Side-chain substitutions in an antibody Fv directed at an FDX-ACB domain

The site on the FDX-ACB domain of the Nitrobacter winogradskyi phenylalanine–tRNA ligase beta subunit poses a mixed chemical problem. Aromatic and aliphatic side chains lie among charged groups, across a beta sheet, its loops and an adjoining helix. A binder has to cover the nonpolar surface while compensating any polar groups it removes from water. All structures and binding effects described here are computed, not measured.

Target sequence: PAFQPVSRDFAFIVDRTVKAADIVRAAQNVDRKLVSGVTVFDIYEGKGIDADKKSVAIAVRLQPRDRTFTDQEIEAVAGKIVAEVAKRTGGSLR

Starting antibody Fv: VH: QVQLVQSGAEVKKPGASVKVSCKASGYTFTTFSINWVRQAPGQGLEWMGEINADNGGSYYDEKFQGRVTMTRDTSISTAYMELSRLRSDDTAVYYCARGGALYDLTLAYWGQGTTVTVSS VL: DIQMTQSPSFLSASVGDRVTITCRASQSILDRLAWYQQKPEKAPKRLIYKASNLASGVPSRFSGSGSGTEFTLTISSLQPEDFATYYCQQYVRLPYTFGQGTKLEIK

Here is the predicted structure of the unmutated complex.
Amino acid sequence: PAFQPVSRDFAFIVDRTVKAADIVRAAQNVDRKLVSGVTVFDIYEGKGIDADKKSVAIAVRLQPRDRTFTDQEIEAVAGKIVAEVAKRTGGSLR
Amino acid sequence: QVQLVQSGAEVKKPGASVKVSCKASGYTFTTFSINWVRQAPGQGLEWMGEINADNGGSYYDEKFQGRVTMTRDTSISTAYMELSRLRSDDTAVYYCARGGALYDLTLAYWGQGTTVTVSS
Amino acid sequence: DIQMTQSPSFLSASVGDRVTITCRASQSILDRLAWYQQKPEKAPKRLIYKASNLASGVPSRFSGSGSGTEFTLTISSLQPEDFATYYCQQYVRLPYTFGQGTKLEIK
């Protein structure tokens, strides 16, 4: 690939019954050409989080293919990821 | 330019409370959490907790549970940290901080710090 | 909680020296490690994020490495303005925790 990838971390608060796979799928489906990978790197429940909730942290890899993305374009994709996770899982950014 | 400007120094007696403000500018306030970190004289950095600026959800280090409350007012882009039942060992500089890139969890932008002195 | 331990706590060095500071985590933090520089009476300044990424505006003499539990911050040729206290921080899991700091003094 001619363009460097970008990785962004997201931490979501979700109901503890929400599957991490559903969060991953939501993030992946926002832009199938740009999102090249989604990895869960932490799942936490316990002190500091409501008993019915958990924190799920993901790293999203963005691989530009046709051009270098501006900061504004990356921000827009990040916003779509947050919105899609909320829509699919009810989760919100921690 | 991202900027976090904190309220001025406070002198308090043991048993009192202190509320420190952190006014944000240069970005959309509701898209990032605000973290609070303190530093006692001659000591290291100690993370206290964070608040989601959009929905107000707060997550505290257990050592501050029951004494700390983090809030925000989105209409003036300001976060607050209130620490109650102050003790002399709460004497410290209190910082607010935000990450550097969108959805970056590190603490790239820091306020100037607010000195809180707790003495008899 | 994830404990972060820095070594050494104090370091004396001369301008031009190569300096290495290490940071050890009590369990794996992957690469979610940041380094901060703090000068007296100033807020910390982020130097490194994600173990090895140089923050904007930070001189290239600073570098970071490591993953898992062992991390290093290296200054390849120490400058007068580098005398400060350095902190590592994990941000993989709440509560975020800092190392105890390394004070770098002029020899």
């Amino acid at each position: 690939p001619a363009f460097q990838p970008v990785s962004r971390d997201f931490a979501f608060i979700v109901d503890r019954t929400v599957k991490a796979a559903d969060i991953v799928r939501a993030a992946q489906n926002v832009d199938r050409k740009l999102v090249s990978g989604v990895t869960v790197f932490d799942i936490y429940e316990g002190k500091g989080i409501d008993a019915d909730k958990k924190s799920v942290a993901i790293a999203v890899r963005l691989q530009p293919r046709d051009r270098t993305f501006t900061d504004q374009e990356i921000e827009a994709v990040a916003g779509k990821i947050v919105a899609e996770v909320a829509k699919r899982t009810g989760g919100s950014l921690r | 330019q991202v900027q976090l400007v904190q309220s001025g120094a406070e002198v308090k007696k043991p048993g009192a409370s202190v509320k420190v403000s952190c006014k944000a500018s240069g970005y959309t306030f509701t898209t990032f959490s605000i973290n609070w970190v303190r530093q006692a004289p001659g000591q290291g950095l100690e993370w206290m907790g964070e608040i989601n600026a959009d929905n107000g959800g707060s997550y505290y280090d257990e050592k501050f549970q029951g004494r700390v409350t983090m809030t925000r007012d989105t209409s003036i882009s300001t976060a607050y940290m209130e620490l109650s039942r102050l003790r002399s060992d709460d004497t410290a500089v209190y910082y607010c901080a935000r990450g550097g890139a969108l959805y970056d969890l590190t603490l790239a932008y820091w306020g100037q710090g607010t000195t809180v002195t707790v003495s008899s | 909680d994830i404990q972060m331990t820095q070594s050494p706590s104090f370091l004396s060095a001369s301008v031009g020296d190569r300096v290495t500071i290490t940071c050890r985590a009590s369990q794996s933090i992957l690469d979610r490690l940041a380094w901060y520089q703090q000068k007296p009476e100033k807020a910390p300044k982020r130097l490194i994020y994600k173990a090895s990424n140089l923050a904007s505006g930070v001189p290239s003499r600073f570098s970071g490495s490591g993953s898992g539990t062992e991390f290093t911050l290296t200054i390849s040729s120490l400058q007068p303005e580098d005398f400060a206290t350095y902190y590592c921080q994990q941000y993989v899991r709440l509560p975020y925790t800092f190392g105890q700091g390394t004070k770098l003094e002029i020899k």

Residues are numbered sequentially along each chain, not by an antibody scheme. In the starting complex, CDR-H3 lies between the target strand carrying D9 and the helix carrying A78. The light-chain loops cover target F41, D42 and Y44, and both chains meet around the target's C-terminal R94. Each trial modifies the template, meaning the best design so far, and is compared with it.

In trial 1, heavy-chain L102P is predicted to leave binding essentially unchanged, and the template stays. The CDR-H3 leucine rests against target E75 and A78, whereas proline meets target L93. Heavy-chain Y59 loses its packing, while heavy-chain S58 gains backbone hydrogen bonds to target G48 and I49. These gains and losses may cancel.

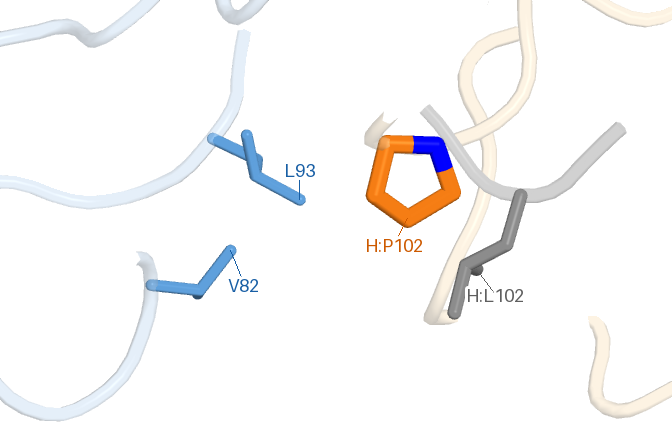
Heavy-chain L102P near target V82 and L93, with the old binder overlaid on the new pose, the old side chain gray, the new one orange and target residues blue. Each close-up shows one of several predicted models, with close polar atoms joined by dashes; the text goes by what most predictions agree on, which may be fewer bonds.

Trial 2 combines heavy-chain A101S with light-chain V92Y and is predicted to impair binding greatly. In the template, the CDR-H3 alanine grazes target R8 and the CDR-L3 valine lies against target F41. The variant cannot be placed reliably on the target, so contacts cannot explain the loss. Both substitutions are discarded.

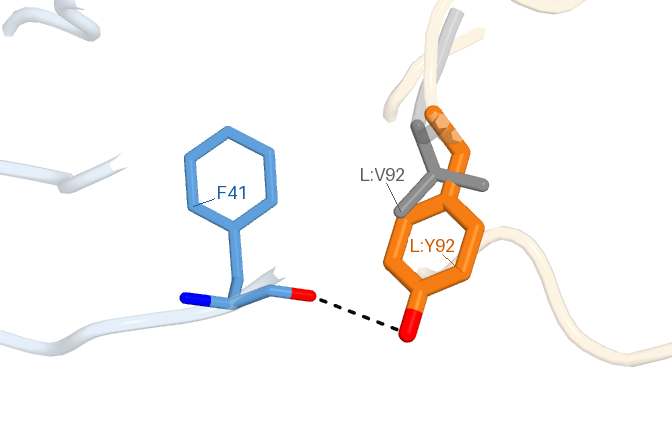
Light-chain V92Y with target F41.

Light-chain L94I and P95L, made together in trial 3, are predicted to improve binding greatly, and both enter the template. At position 94 of CDR-L3, leucine contacts only target R94, while isoleucine also reaches Y44 and I49. At position 95, leucine engages target Y44, where proline has no lasting contact. Heavy-chain L105 also gains contact with target A11. Better burial of the nonpolar Y44 and I49 patch is a plausible cause, although the substitutions cannot be credited separately.

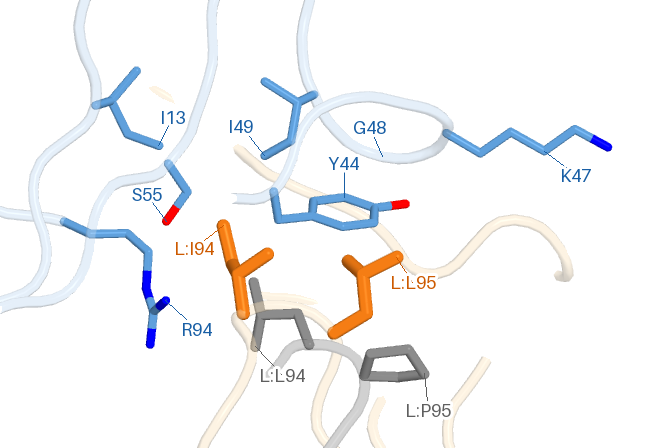
Light-chain L94I and P95L among target residues including Y44, I49 and R94.

Trial 4, light-chain L30I, has little predicted effect and is not kept. Both isomers contact target F41 from CDR-L1, which suggests that this ring accepts either branching pattern there. Several heavy-chain contacts shift without evident net benefit.

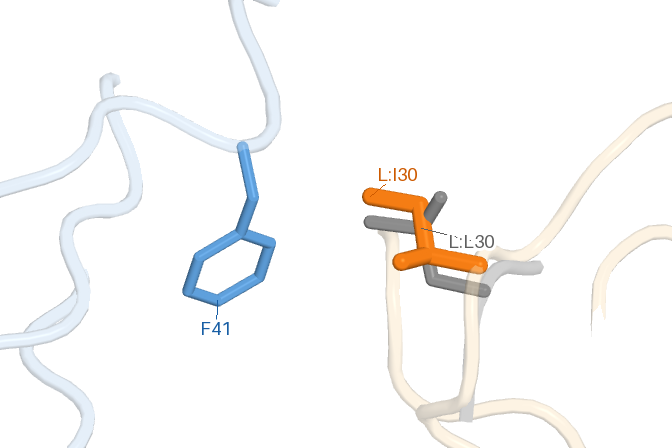
Light-chain L30I beside target F41.

In trial 5, heavy-chain S33Q with light-chain L30M is predicted to impair binding, so the template stands. Glutamine in CDR-H1 keeps serine's hydrogen bond to the backbone of target R94 and adds packing against that residue, while methionine still meets target F41. However, heavy-chain E50 loses its packing with target R94, and light-chain I94 loses target I49. The longer glutamine may crowd its neighbours, but the methionine could also contribute.

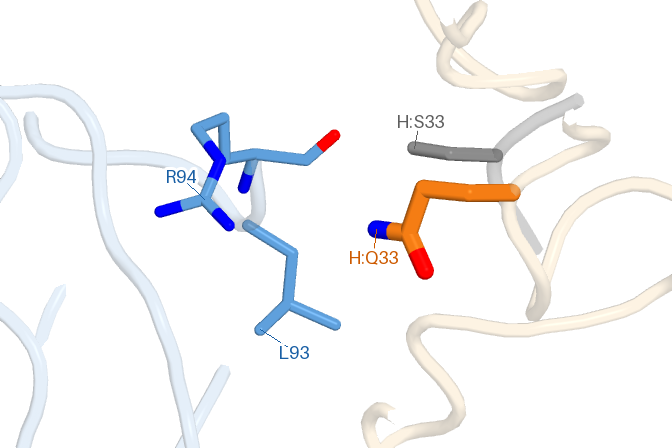
Heavy-chain S33Q with target L93 and R94.

Heavy-chain F32L, in trial 6, is predicted to improve binding and is carried forward. The CDR-H1 phenylalanine has no persistent contact with the target, and leucine only brushes target L93. Elsewhere, heavy-chain Y59 loses contact with target R94. These changes do not explain the gain, which may arise indirectly from how the smaller side chain lets the loops settle.

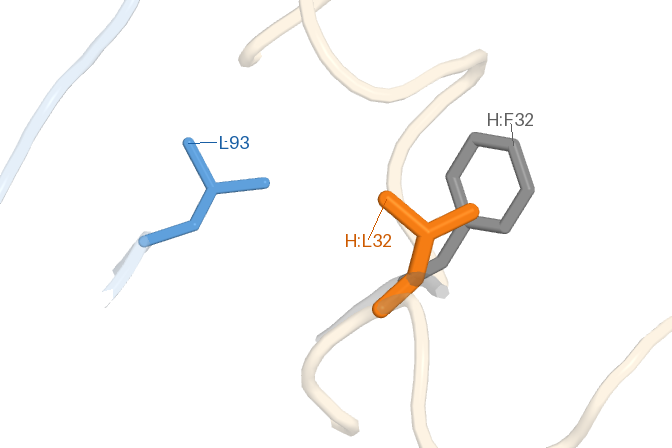
Heavy-chain F32L near target L93.

Trial 7 pairs light-chain D31N with the light-chain reversion I94L, a combination predicted to impair binding. Neither residue at position 31 of CDR-L1 engages the target consistently. Leucine at 94 keeps target Y44, I49 and R94 but loses isoleucine's contact with S55. A poorer fit there is possible, as is an indirect effect of removing the aspartate's charge. Neither substitution is kept.

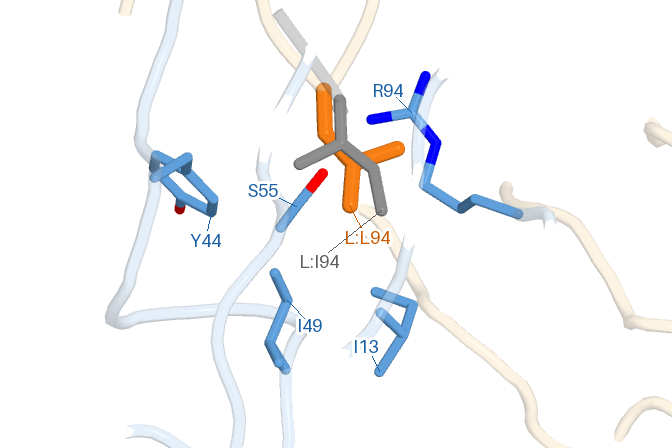
Light-chain I94L with target I13, Y44, I49, S55 and R94.

In trial 8, heavy-chain Y103D and light-chain V92L are predicted to impair binding severely and are rejected. The CDR-H3 tyrosine lies between target R8 and F10 on the strand and I74, E75 and A78 on the helix, with its backbone hydrogen-bonded to that of target D9. Aspartate gives up these interactions and simply rests against D9, another acid. The light-chain leucine keeps target F41 and adds D42. Loss of the aromatic ring is the likelier cause, though this pair does not isolate it.

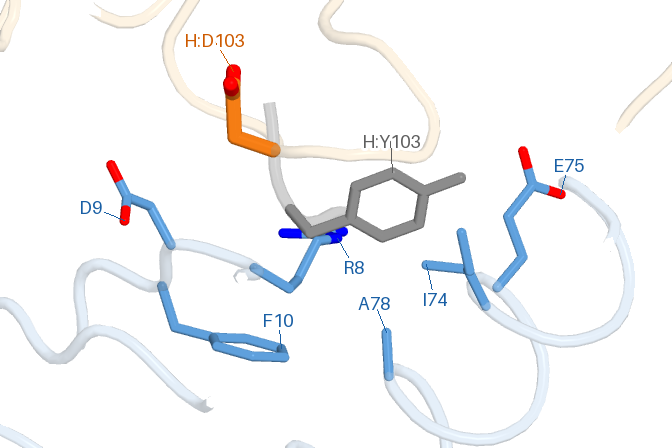
Heavy-chain Y103D with target R8, D9, F10, I74, E75 and A78.

Trial 9 makes heavy-chain Y103F, which is predicted to impair binding. Phenylalanine preserves the backbone hydrogen bond to target D9 and the contacts with R8, F10 and A78, but exchanges I74 and E75 for V82 and L93. Neighbouring heavy-chain L102 loses target A78 and L93. The hydroxyl may therefore help orient the ring toward E75, with a wholly nonpolar ring settling in a less useful position. The template retains tyrosine.

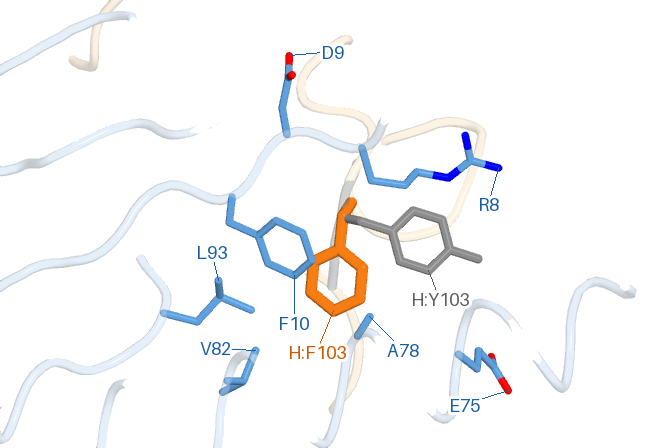
Heavy-chain Y103F among target residues including F10, E75, V82 and L93.

With light-chain V92F in trial 10, predicted binding is about the same, and valine stays. Phenylalanine maintains contact with target F41 and reaches D42, while light-chain R93 loses its packing against that aspartate. Position 92 thus appears to have room for a ring, so bulk there is unlikely by itself to explain trials 2 and 8.

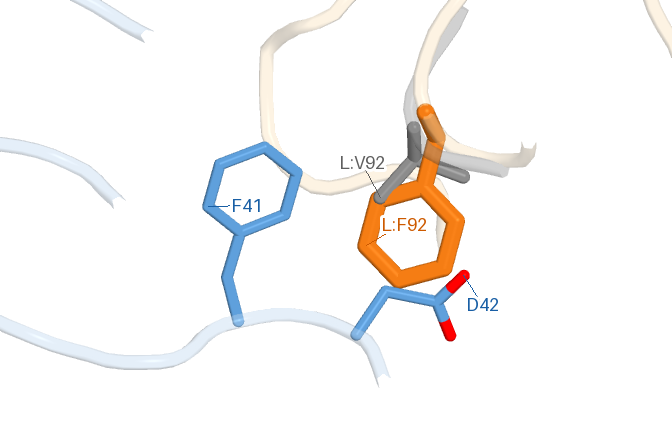
Light-chain V92F beside target F41 and D42.

Heavy-chain Y59L, in trial 11, makes no appreciable difference to predicted binding and is not adopted. Like tyrosine, leucine at this CDR-H2 position covers target I13 and I49, and it adds R94, although light-chain I94 loses target I49. An aliphatic side chain seems an adequate replacement for the ring against these isoleucines.

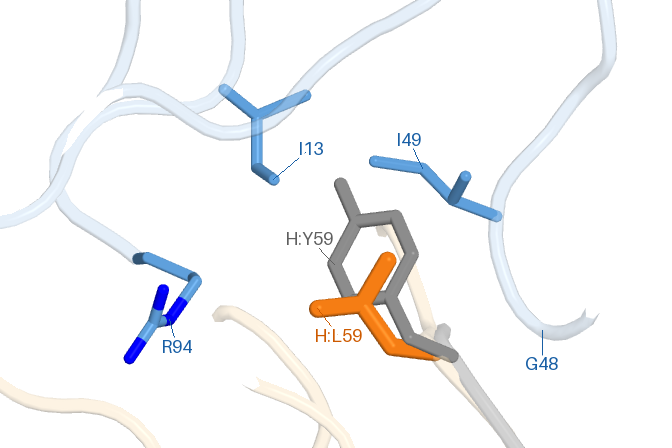
Heavy-chain Y59L with target I13, G48, I49 and R94.

Trial 12 applies light-chain L30I to the template that now carries heavy-chain L32, and predicted binding again holds level. Isoleucine takes over leucine's contact with target F41. Hydrogen bonds appear from heavy-chain S33 to target R94 and from light-chain K50 to target S7, with no apparent advantage. The template is unchanged.

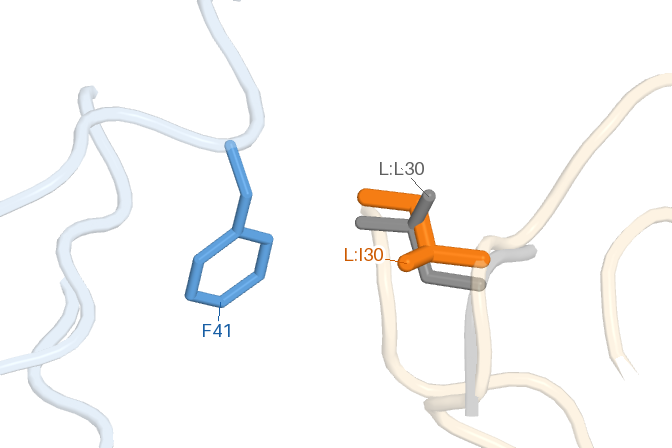
Light-chain L30I against target F41.

In trial 13, heavy-chain L105I plus light-chain I94L is predicted to impair binding, and the pair is dropped. The CDR-H3 leucine lies across target D9 and A11, whereas isoleucine makes only glancing contact with target R94. Light-chain position 94 loses target Y44 and S55, and light-chain L95 moves from target Y44 to K47. Reduced coverage of the sheet could account for the result, and either substitution may be responsible.

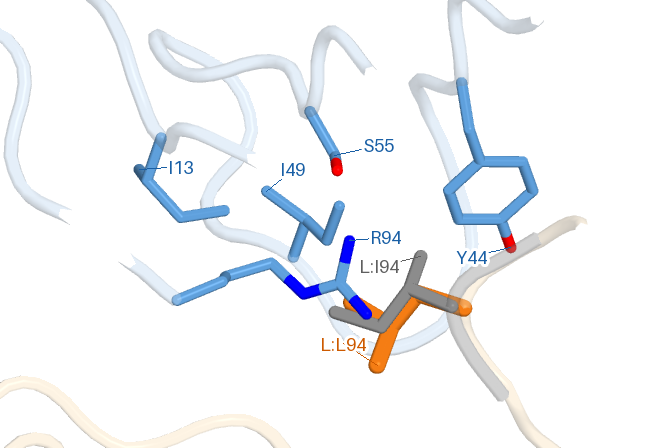
Light-chain I94L among target I13, Y44, I49, S55 and R94.

Trial 14 joins heavy-chain G99K to light-chain L30I and is predicted to improve binding slightly. Both pass into the template. Glycine in CDR-H3 has no stable target contact, while lysine lies along target R94 and hydrogen-bonds to its backbone. This also brings positive charges close together, which may limit the benefit. The isoleucine keeps the contact with target F41. Because L30I alone is neutral on the same template in trial 12, the small gain probably depends on the lysine.

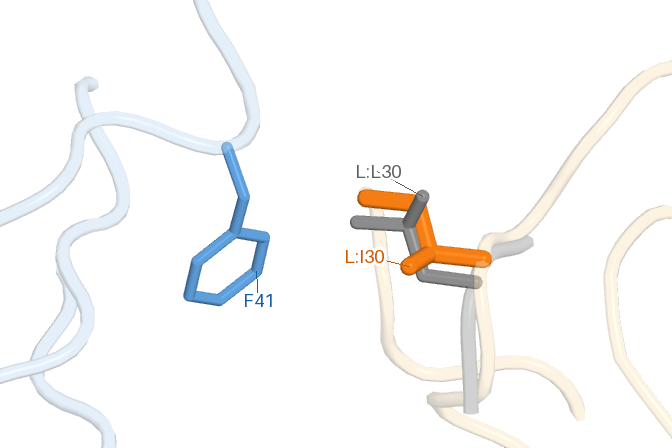
Light-chain L30I next to target F41.

Heavy-chain L105I and light-chain I94L return in trial 15, where they are predicted to impair binding and are again left out. This time leucine at light-chain 94 retains all of isoleucine's partners, while heavy-chain 105 keeps target D9 and trades A11 for F10. Loss of A11 is shared with trial 13 and may matter. Any cost at position 94 here would have to involve finer details of shape than the contacts reveal.

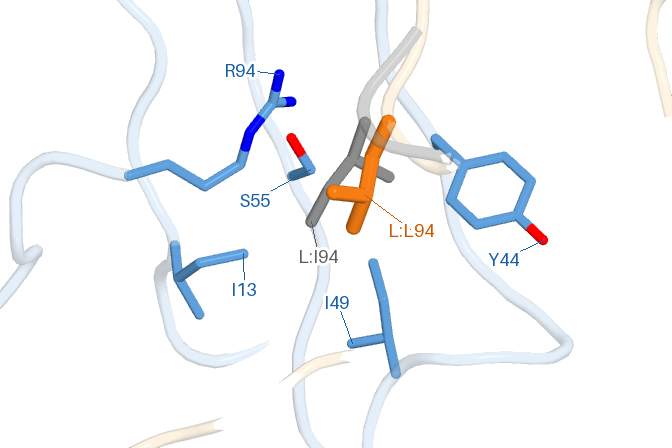
Light-chain I94L shown with target I13, Y44, I49, S55 and R94.

In trial 16, heavy-chain K99Q with light-chain K50T is predicted to impair binding slightly, so both lysines remain. Glutamine loses the hydrogen bond and packing with target R94, and threonine in CDR-L2 loses faint contacts with target S7 and D9. Relieving the charge repulsion near R94 apparently does not make up for these losses. This agrees with a modest role for heavy-chain K99 without proving it.

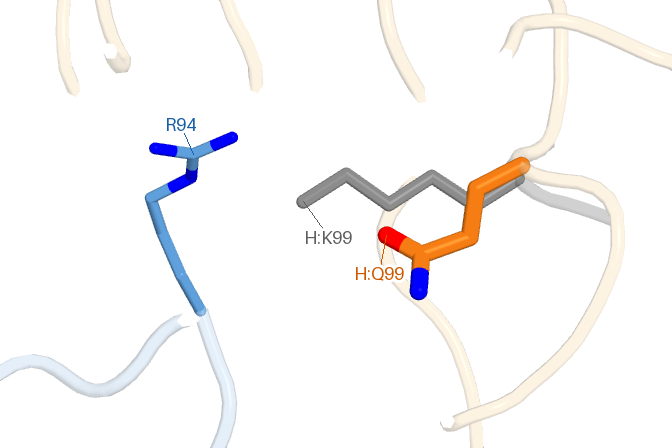
Heavy-chain K99Q near target R94.

Trial 17, light-chain I30R and L95S, is predicted to impair binding and is not retained. Arginine preserves the contact with target F41 and adds a hydrogen bond to its backbone. Serine, however, no longer engages target Y44, and neighbouring light-chain I94 loses that ring too. Uncovering Y44 is a reasonable explanation, since a small polar side chain cannot replace leucine's nonpolar surface, but a cost from the arginine is not excluded.

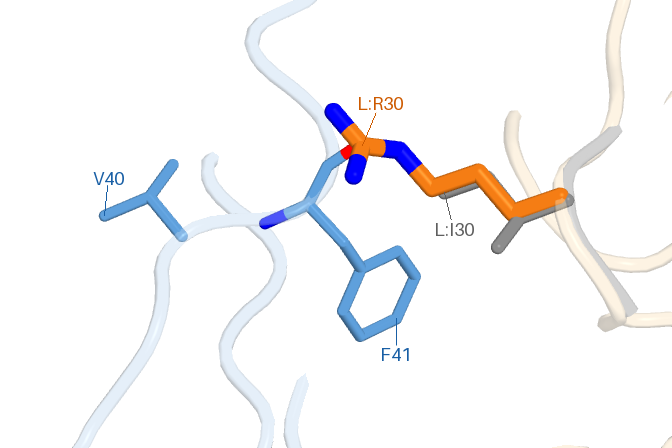
Light-chain I30R with target V40 and F41.

Together, heavy-chain Y59R and light-chain R32W in trial 18 are predicted to impair binding, and the template is kept. The new heavy-chain arginine replaces packing against target I13 and I49 with a hydrogen bond to the G48 backbone and a salt bridge to D50. Tryptophan in CDR-L1 covers target D9, A11, F41 and A57, but offers D9 a hydrogen bond in place of a salt bridge. Heavy-chain N52 and N55 also lose their hydrogen bonds to target L93 and S92. The new interactions seem worth less than those displaced, though the cost cannot be divided between the substitutions.

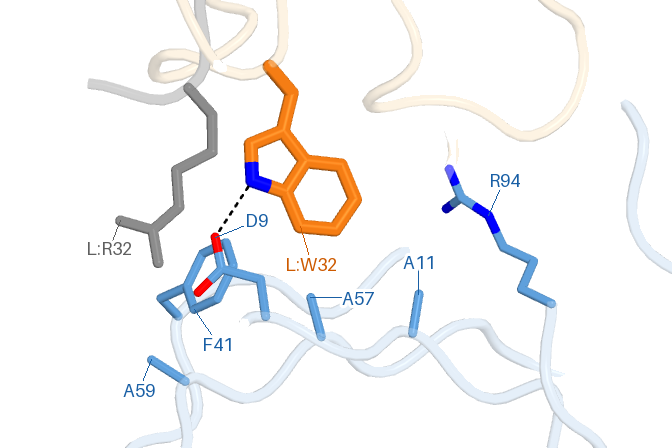
Light-chain R32W among target residues including D9, A11, F41 and A57.

The best design overall is the template established in trial 14. It carries heavy-chain F32L and G99K with light-chain L30I, L94I and P95L, which together are predicted to improve binding greatly over the start. Its interface is modelled with confidence.

Final antibody Fv: VH: QVQLVQSGAEVKKPGASVKVSCKASGYTFTTLSINWVRQAPGQGLEWMGEINADNGGSYYDEKFQGRVTMTRDTSISTAYMELSRLRSDDTAVYYCARKGALYDLTLAYWGQGTTVTVSS VL: DIQMTQSPSFLSASVGDRVTITCRASQSIIDRLAWYQQKPEKAPKRLIYKASNLASGVPSRFSGSGSGTEFTLTISSLQPEDFATYYCQQYVRILYTFGQGTKLEIK

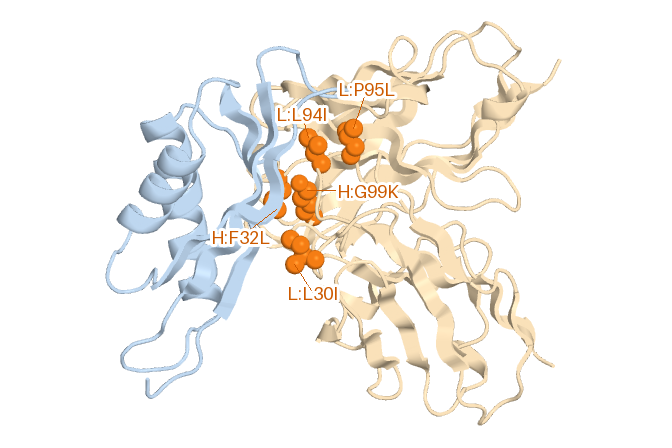
The whole final complex, with the target pale blue, the binder pale orange and side chains that differ from the start as orange spheres.

The predictions favor a binder that covers this target's nonpolar patches with closely fitting side chains. Light-chain I94 and L95, as a pair, supply branched aliphatic surface over target Y44 and I49. Heavy-chain 103 does best as tyrosine, hydroxyl included, spanning the target's strand and helix, with heavy-chain L105 nearby over target D9 and A11. Leucine is preferred to phenylalanine at heavy-chain 32 despite minimal contact, and lysine at heavy-chain 99 appears to add a little at target R94.

Around these positions, the favored design keeps salt bridges from light-chain R32 to target D9, light-chain R93 to target D42 and heavy-chain E62 to target K47, along with the hydrogen bonds of heavy-chain N52 and N55, although none is tested alone. Light-chain 30 and 92 and heavy-chain 59 and 102 tolerate the nonpolar replacements tried singly, without gain. The predictions argue against replacing heavy-chain Y103, and against combinations that uncover target Y44, return light-chain 94 to leucine, or trade established salt bridges and nonpolar packing for a wider spread of contacts.